User: The target is the cell division protein SepF homolog from Cyanophora paradoxa.

Target sequence: MTFDYTNSFYNYDQYNNKKFDIVVLKPLKEEEIEYYLMQSLDALRINKAVVFNFEHIDYPLAQRILDSLAGATYALGGDKTCIREKLYFFVPKTVKLQAPNNETPSFF

Starting antibody Fv: VH: QVQLVESGGGVVRPGRSLRLSCAASGFTFSFSAMNWVRQAPGKGLEWVAYINILGTSKYYRDSVKGRFTISRDDSKNTLYLQMNSLRTEDTAVYYCARTDFTPDEDTGELIRRLVWGLGTTVTVSS VL: DIVMTQSPLSLSVTPGEPASISCRSSQSSENEDLNQYLDWYLQKPGHSPQLLIYLVSNRASGVPDRFSGSGSGTEYTLKISRVEAEDVGVYYCMQDTDRYYTFGQGTKLEIK

The predicted pose of the binder on its target:
């Protein structure tokens, strides 16, 4: 099941004036993680970018989620970047990611 | 389909022990925090214990602290409750419970719903 | 232990009249964003609990508009503007906390 902000209002009118969609996800509890992982993957499959905020998720669970999302994103031909600690941007293959050189590695 | 099946209940005397098990299927157990909830005959719902996704944090209602231990074995998709020093007030149906989050079909907002097992009955009597 | 306290614990209501149930947590969640995870359930006689209200004030699908929820912080209220015979049962508030879920003790609603 796909959940996003663009579902029922993206009728035939969107065909001629499509906007770039970004899904912003901020789990507040560990119990929400499975849902937000699936939502991220669904979004990337339909060419939406994902901002994932791990602010309330402790290491090492945050690292396990990051590894899963990074692997799936690269398998889909997308890319990712760290915006800041615990704040990541994942893009689908249709989006070219330009980011300044940062202090963290580009892989885990 | 999500299923939670409890076992290990029974009739015991006060001071004895029981171990409850909850077999889980139809979801990713290793990414789920889990709970035990009980309902004494004719009484309300009472949260008993919680274990986080990693099994590193466990919380208990005060009346069972030191007597009950929640644990999980992700390789077997099984949740446990070890109940020691049982008292008559521990008599209840014990449910294992997972919190499920799904979007509302109309609003898209995230709905929290508990997914309950079938329950197993624990009776503590002289 | 964080405790959810419901008041009253029992209501006897004439059909067509309003009812109000309060739910108070003994303390706010360490993460105040979690306070919004306050739900109301109805357990009808012989049935499992049903979700009525989620996120303080949102009615679940199929729930009549005579049910409404409100509140913030540590104090929350469920109101039924006009009680009907089908509303009998036990009402529970439930809150997510930083560390666990907790239920109120339940409020039994009966028809006079």
């Amino acid at each position: 099941m796909t959940f996003d902000y663009t579902n029922s209002f993206y009728n035939y009118d969107q065909y001629n004036n499509k906007k770039f969609d970004i899904v912003v996800l901020k789990p507040l509890k560990e119990e929400e993680i499975e849902y937000y992982l699936m939502q991220s993957l669904d979004a990337l499959r339909i060419n939406k970018a994902v901002v994932f905020n791990f602010e309330h998720i402790d290491y090492p669970l945050a690292q396990r989620i990051l590894d899963s999302l990074a692997g799936a994103t690269y398998a889909l031909g997308g890319d990712k970047t760290c915006i800041r600690e615990k704040l990541y941007f994942f893009v689908p293959k249709t989006v070219k990611l330009q980011a300044p050189n940062n202090e963290t590695p580009s892989f885990f | 389909q999500v299923q939670l099946v409890e076992s290990g209940g029974g009739v015991v005397r006060p001071g004895r022990s029981l171990r409850l098990s909850c077999a889980a299927s139809g979801f990713t157990f290793s990414f789920s925090a889990m709970n035990w909830v009980r309902q004494a005959p004719g009484k309300g719902l009472e949260w008993v214990a919680y274990i986080n996704i990693l099994g590193t944090s466990k919380y208990y209602r005060d009346s069972v602290k030191g007597r009950f231990t929640i644990s999980r074995d992700d390789s077997k998709n099984t949740l446990y409750l070890q109940m020691n020093s049982l008292r008559t007030e521990d008599t209840a149906v014990y449910y294992c419970a997972r919190t499920d989050f799904t979007p509302d079909e109309d609003t898209g907002e995230l709905i929290r719903r508990l997914v309950w097992g079938l329950g197993t009955t624990v009776t503590v009597s002289s | 232990d964080i405790v959810m306290t419901q008041s009253p614990l029992s209501l006897s209501v004439t059909p067509g009249e309003p009812a109000s149930i309060s739910c108070r947590s003994s303390q706010s969640s360490e993460n105040e964003d979690l306070n919004q995870y306050l739900d109301w359930y109805l357990q009808k006689p012989g049935h499992s609990p049903q979700l009525l209200i989620y996120l303080v004030s949102n009615r679940a699908s199929g729930v009549p508009d005579r049910f409404s929820g409100s509140g913030s912080g540590t104090e929350y209220t469920l109101k039924i503007s006009r009680v009907e015979a089908e509303d009998v049962g036990v009402y529970y508030c439930m809150q997510d906390t930083d560390r666990y879920y907790t239920f109120g003790q339940g409020t039994k609603l009966e028809i006079k």

Expert: Every structure, gain, loss and neutral result here is a computational estimate, not a measurement.

User: The first round is F101V in the heavy chain (HC; LC is the light chain, each numbered sequentially). HC Phe101 rests against target Glu31 and Glu32. Does the mutation improve binding, or is it a liability?

Expert: It improves predicted binding and becomes the working design. Valine keeps both contacts and adds target Tyr35. The pose shifts, and HC Arg112 gains a salt bridge to target Glu32. The smaller side chain may let the loop settle closer.

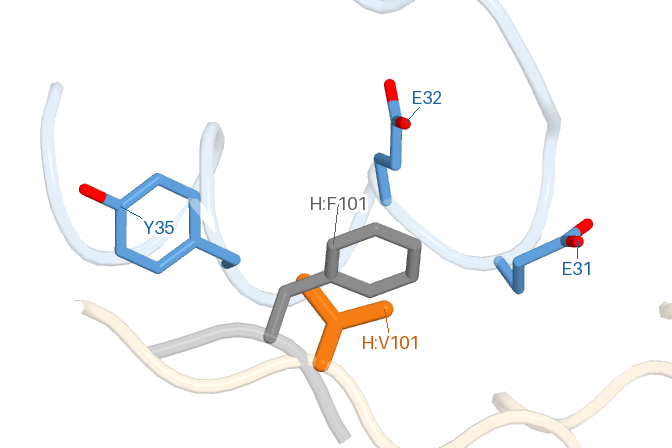
HC F101V with target Glu31, Glu32 and Tyr35, showing the old side chain in gray, the new in orange and the target's residues in blue. In every panel, a dashed line is a polar contact in that particular model; the discussion ignores those that don't recur across predictions.

User: Say we engineer in HC L110M and HC R112Y. The leucine touches target Glu32, Tyr35 and Tyr36, and the arginine pairs with Glu31 and Glu32. Gain, loss, or no real change?

Expert: A large predicted loss. No reliable pose emerges, so the new contacts are unknown. Removing a positive charge from this acidic patch could be responsible, but neither mutation is tested alone.

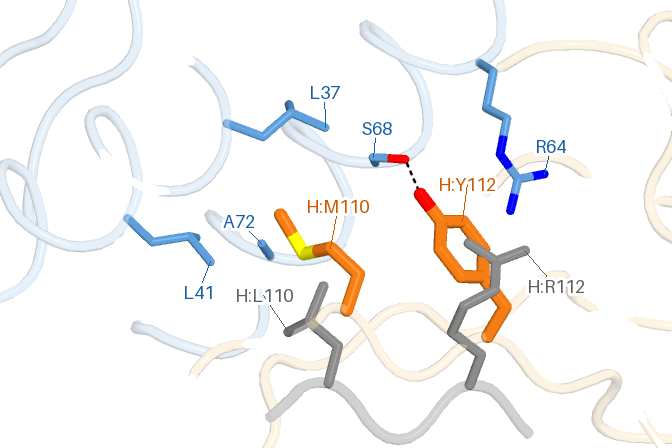
HC L110M and HC R112Y, with the old binder laid onto the new pose, near target Leu37, Leu41, Arg64, Ser68 and Ala72.

User: Judge HC S30Y with LC D96G. The serine has no steady contact, while the aspartate pairs with target Lys29 and lies near Glu31. Does binding drop?

Expert: Yes, predicted binding drops. The tyrosine hydrogen-bonds to target Arg64, but the glycine holds nothing and the pose shifts. Losing salt bridges to target Lys29 and Glu32 may outweigh the gain.

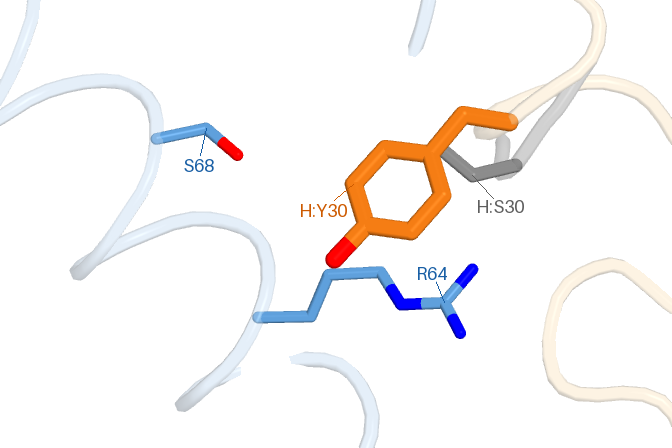
HC S30Y beside target Arg64 and Ser68, with the old binder laid onto the new pose.

User: HC Ala33 has no stable partner, and LC Leu34 lies against target Leu28 and Lys29. After HC A33I and LC L34I, does the antibody bind more or less avidly?

Expert: More avidly, the predictions suggest, so both join the working design. In a shifted pose, HC Ile33 meets target Glu30 and Glu31, while LC Ile34 loses contact. Filling space beside the glutamates' carbon stems plausibly helps, though the credit cannot be divided.

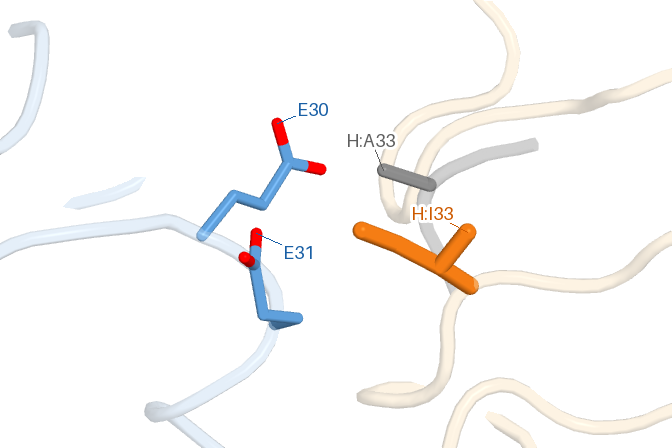
HC A33I with target Glu30 and Glu31.

User: LC Ala60 makes no lasting contact with the target. Does LC A60L reduce affinity?

Expert: No, computed affinity stays about the same, and the mutation is not kept. Leucine also misses the target, which probably explains why.

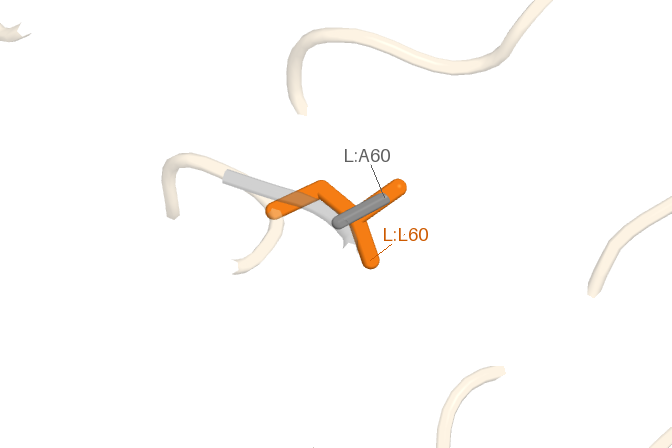
LC A60L, with no target residue close enough to draw.

User: HC Ile33 touches target Glu30 and Glu31, while HC Thr102 has no steady partner. Do HC I33A and HC T102S improve binding, or are they a liability?

Expert: They are a major predicted liability. Alanine reaches only target Glu31, serine makes no contact, and HC Ile53 loses target Ile33. This fits a need for bulk at HC position 33, although the serine could also affect its loop.

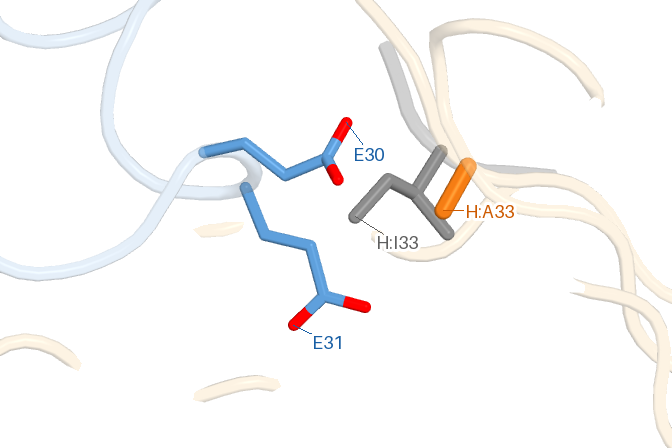
HC I33A with target Glu30 and Glu31.

User: Say we introduce HC D100R and HC P103A. The aspartate has no regular contact, and the proline leans on target Tyr35. Gain, loss, or no real change?

Expert: A slight predicted gain, and both enter the working design. Alanine keeps target Tyr35, which HC Val101 now touches again. Arginine finds no partner, but its charge may suit the acidic surface from a distance. Either mutation could be responsible.

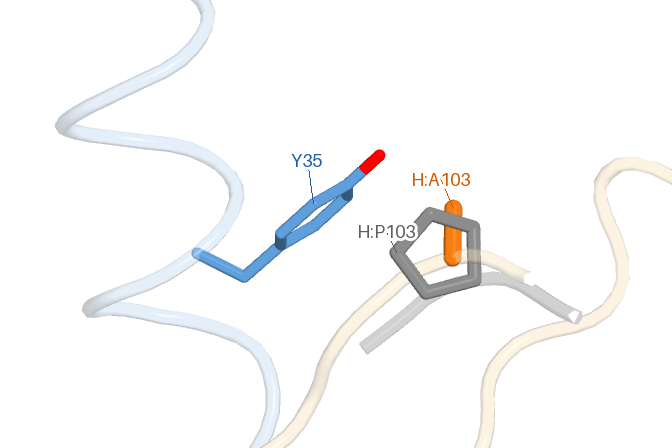
HC P103A with target Tyr35.

User: Judge LC E30L with LC Y101R, where neither original residue steadily touches the target. Does binding drop?

Expert: No, modelled binding holds steady, and neither is kept. The leucine makes no contact, the arginine only grazes target Glu31, and LC Asp98 loses its salt bridge to target Lys29.

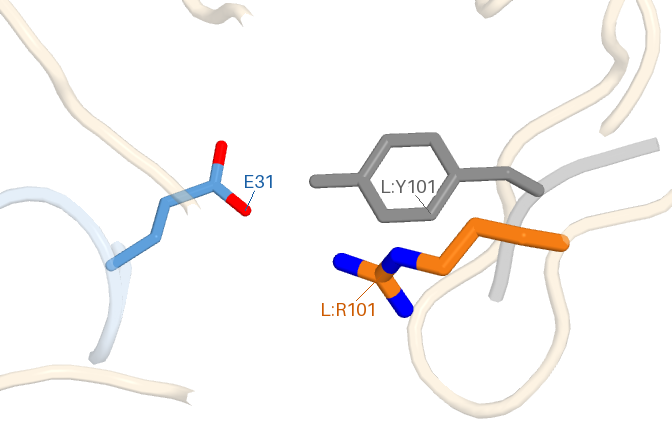
LC Y101R with target Glu31.

User: Could you say whether LC Y101R alone, replacing that same unengaged tyrosine, is favourable?

Expert: It is predicted to be neutral, so the working design stands. Arginine now forms a salt bridge with target Glu31, but the one between LC Asp98 and target Lys29 disappears again. The two may cancel.

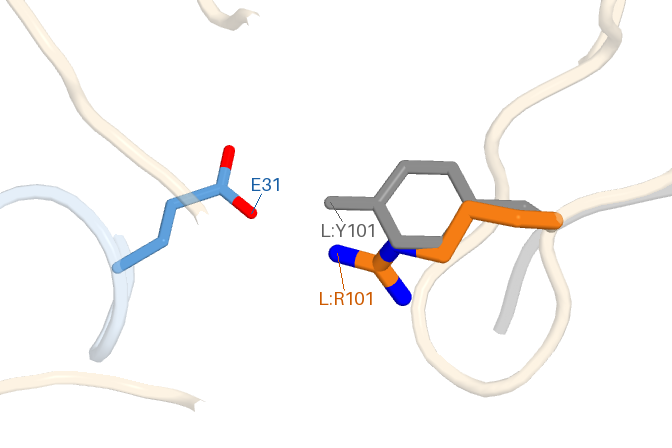
LC Y101R as a single mutation, with target Glu31.

User: HC Leu54 nestles against target Pro60, Leu61 and Arg64. After HC L54W, is binding more or less avid?

Expert: Far less avid, by prediction. Of those three, tryptophan retains only Arg64. Its broad, rigid ring probably fits this small nonpolar patch less well than leucine's branched tip.

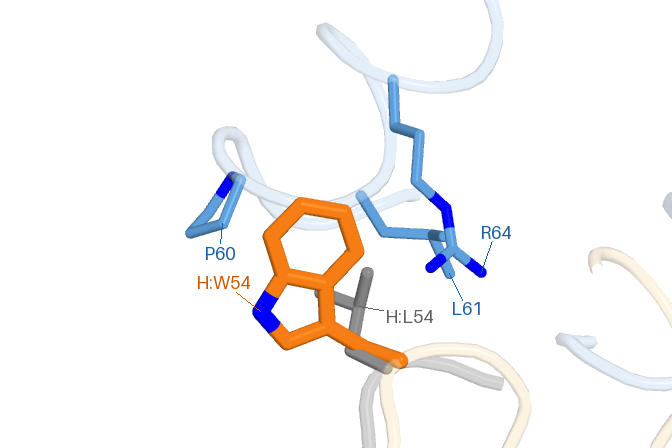
HC L54W with target Pro60, Leu61 and Arg64.

User: Target Glu34 takes a hydrogen bond from HC Ser32 and a salt bridge from HC Arg98. Do HC S32Y and HC R98K reduce affinity?

Expert: Yes, expected affinity falls sharply. Tyrosine still hydrogen-bonds to target Glu34, but lysine makes no bridge, and HC Thr28 loses its backbone hydrogen bond there. Lysine may lack arginine's reach, or tyrosine may crowd the site.

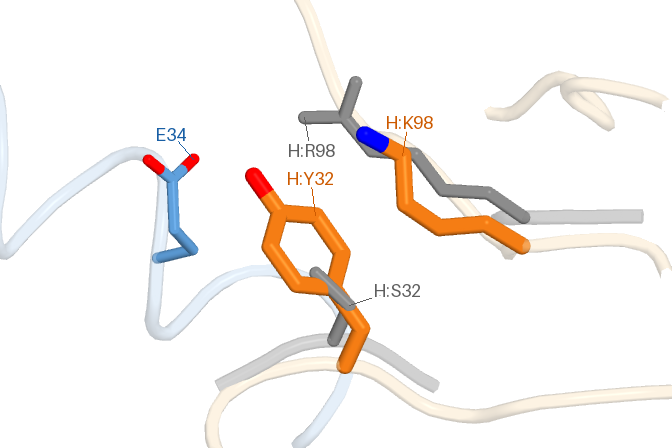
HC S32Y and HC R98K with target Glu34.

User: This round pairs HC F31D with HC I33H. The phenylalanine contacts target Leu37, Arg64, Ile65 and Ser68, and the isoleucine contacts Glu30 and Glu31. Improvement or liability?

Expert: A severe liability in the predictions. Histidine keeps both glutamate contacts, but aspartate gives up the ring's packing and sits near target Glu34 as the pose shifts. Lost hydrophobic contact and charge repulsion are likely causes, though histidine may contribute.

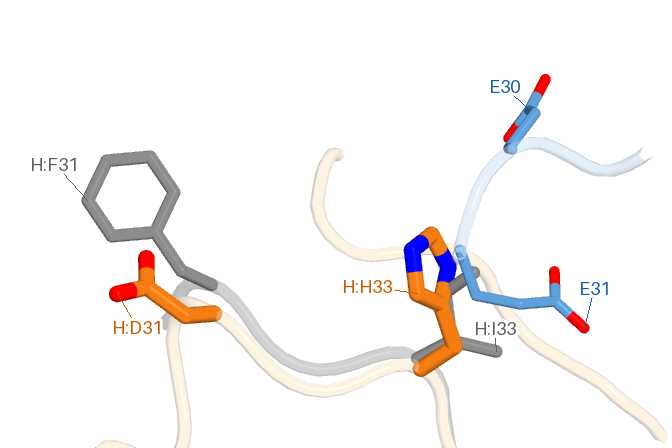
HC F31D and HC I33H near target Glu30 and Glu31, with the old binder laid onto the new pose.

User: Say we combine HC S30Y and HC L54W. The serine has a backbone hydrogen bond to target Arg64, and the leucine covers Pro60, Leu61 and Arg64. Gain, loss, or no real change?

Expert: A large computed loss. Tyrosine preserves the backbone bond, while tryptophan touches target Pro60 and Arg64 but misses Leu61. Since tryptophan alone fares poorly, it may account for much of this.

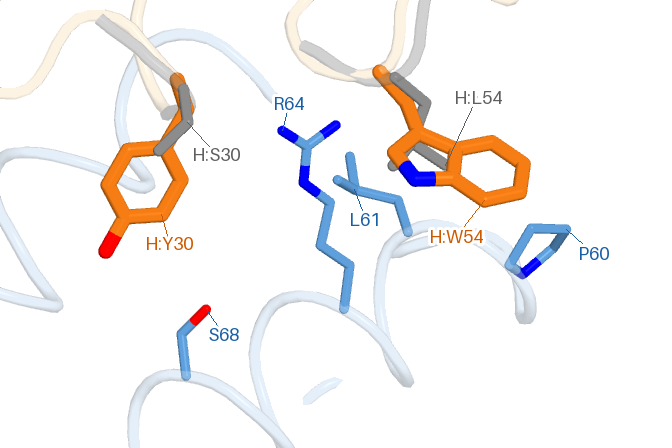
HC L54W and HC S30Y near target Pro60, Leu61, Arg64 and Ser68, with the old binder laid onto the new pose.

User: Judge HC L54Y with LC D98K. The leucine has those same three partners, and the aspartate pairs with target Lys29. Does binding drop?

Expert: Yes, predicted binding drops steeply. Tyrosine keeps target Pro60 and Arg64 but, like tryptophan, misses Leu61. The charge reversal also removes the bridge to target Lys29, so both mutations may hurt.

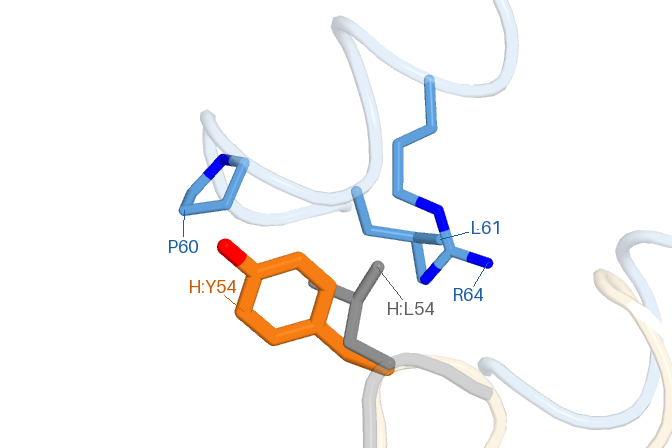
HC L54Y with target Pro60, Leu61 and Arg64.

User: Which design is best overall?

Expert: The working design carrying HC A33I, D100R, F101V and P103A, plus LC L34I. It is predicted to bind far better than the start, with a confidently modelled interface.

Final sequence: VH: QVQLVESGGGVVRPGRSLRLSCAASGFTFSFSIMNWVRQAPGKGLEWVAYINILGTSKYYRDSVKGRFTISRDDSKNTLYLQMNSLRTEDTAVYYCARTRVTADEDTGELIRRLVWGLGTTVTVSS VL: DIVMTQSPLSLSVTPGEPASISCRSSQSSENEDINQYLDWYLQKPGHSPQLLIYLVSNRASGVPDRFSGSGSGTEYTLKISRVEAEDVGVYYCMQDTDRYYTFGQGTKLEIK

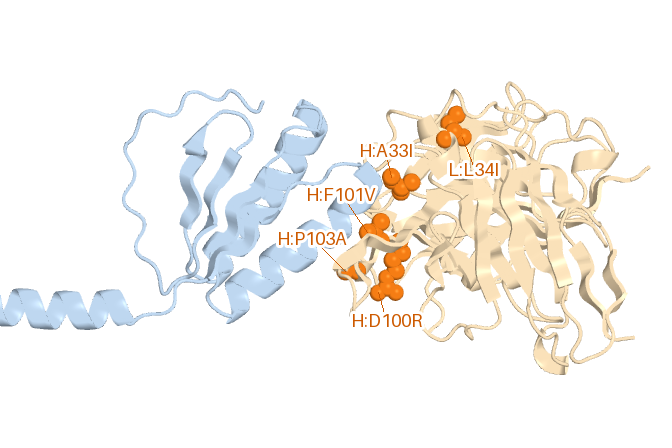
The whole final complex, with the target pale blue, the binder pale orange and the side chains that differ from the start as orange spheres.

User: What does this target want from a binder?

Expert: The predictions favour complementary charges around closely fitted nonpolar side chains. On the target's acidic helix, Glu34 takes HC Arg98 and hydrogen bonds with HC Thr28 and HC Ser32, while Glu31 takes HC Arg112. Target Lys29 and Arg64 pair with LC Asp98 and HC Asp74, respectively.

For packing, they favour aliphatic HC Ile33, Ile53, Val101 and Leu110 along that helix, aromatic HC Phe31 against target Leu37 and Ile65, and HC Leu54 against target Pro60 and Leu61.

They disfavour large aromatics at HC position 54. Less certainly, because the mutations come in pairs, they also argue against an acid at HC position 31, alanine at HC position 33, and giving up existing salt bridges, even by swapping arginine for lysine.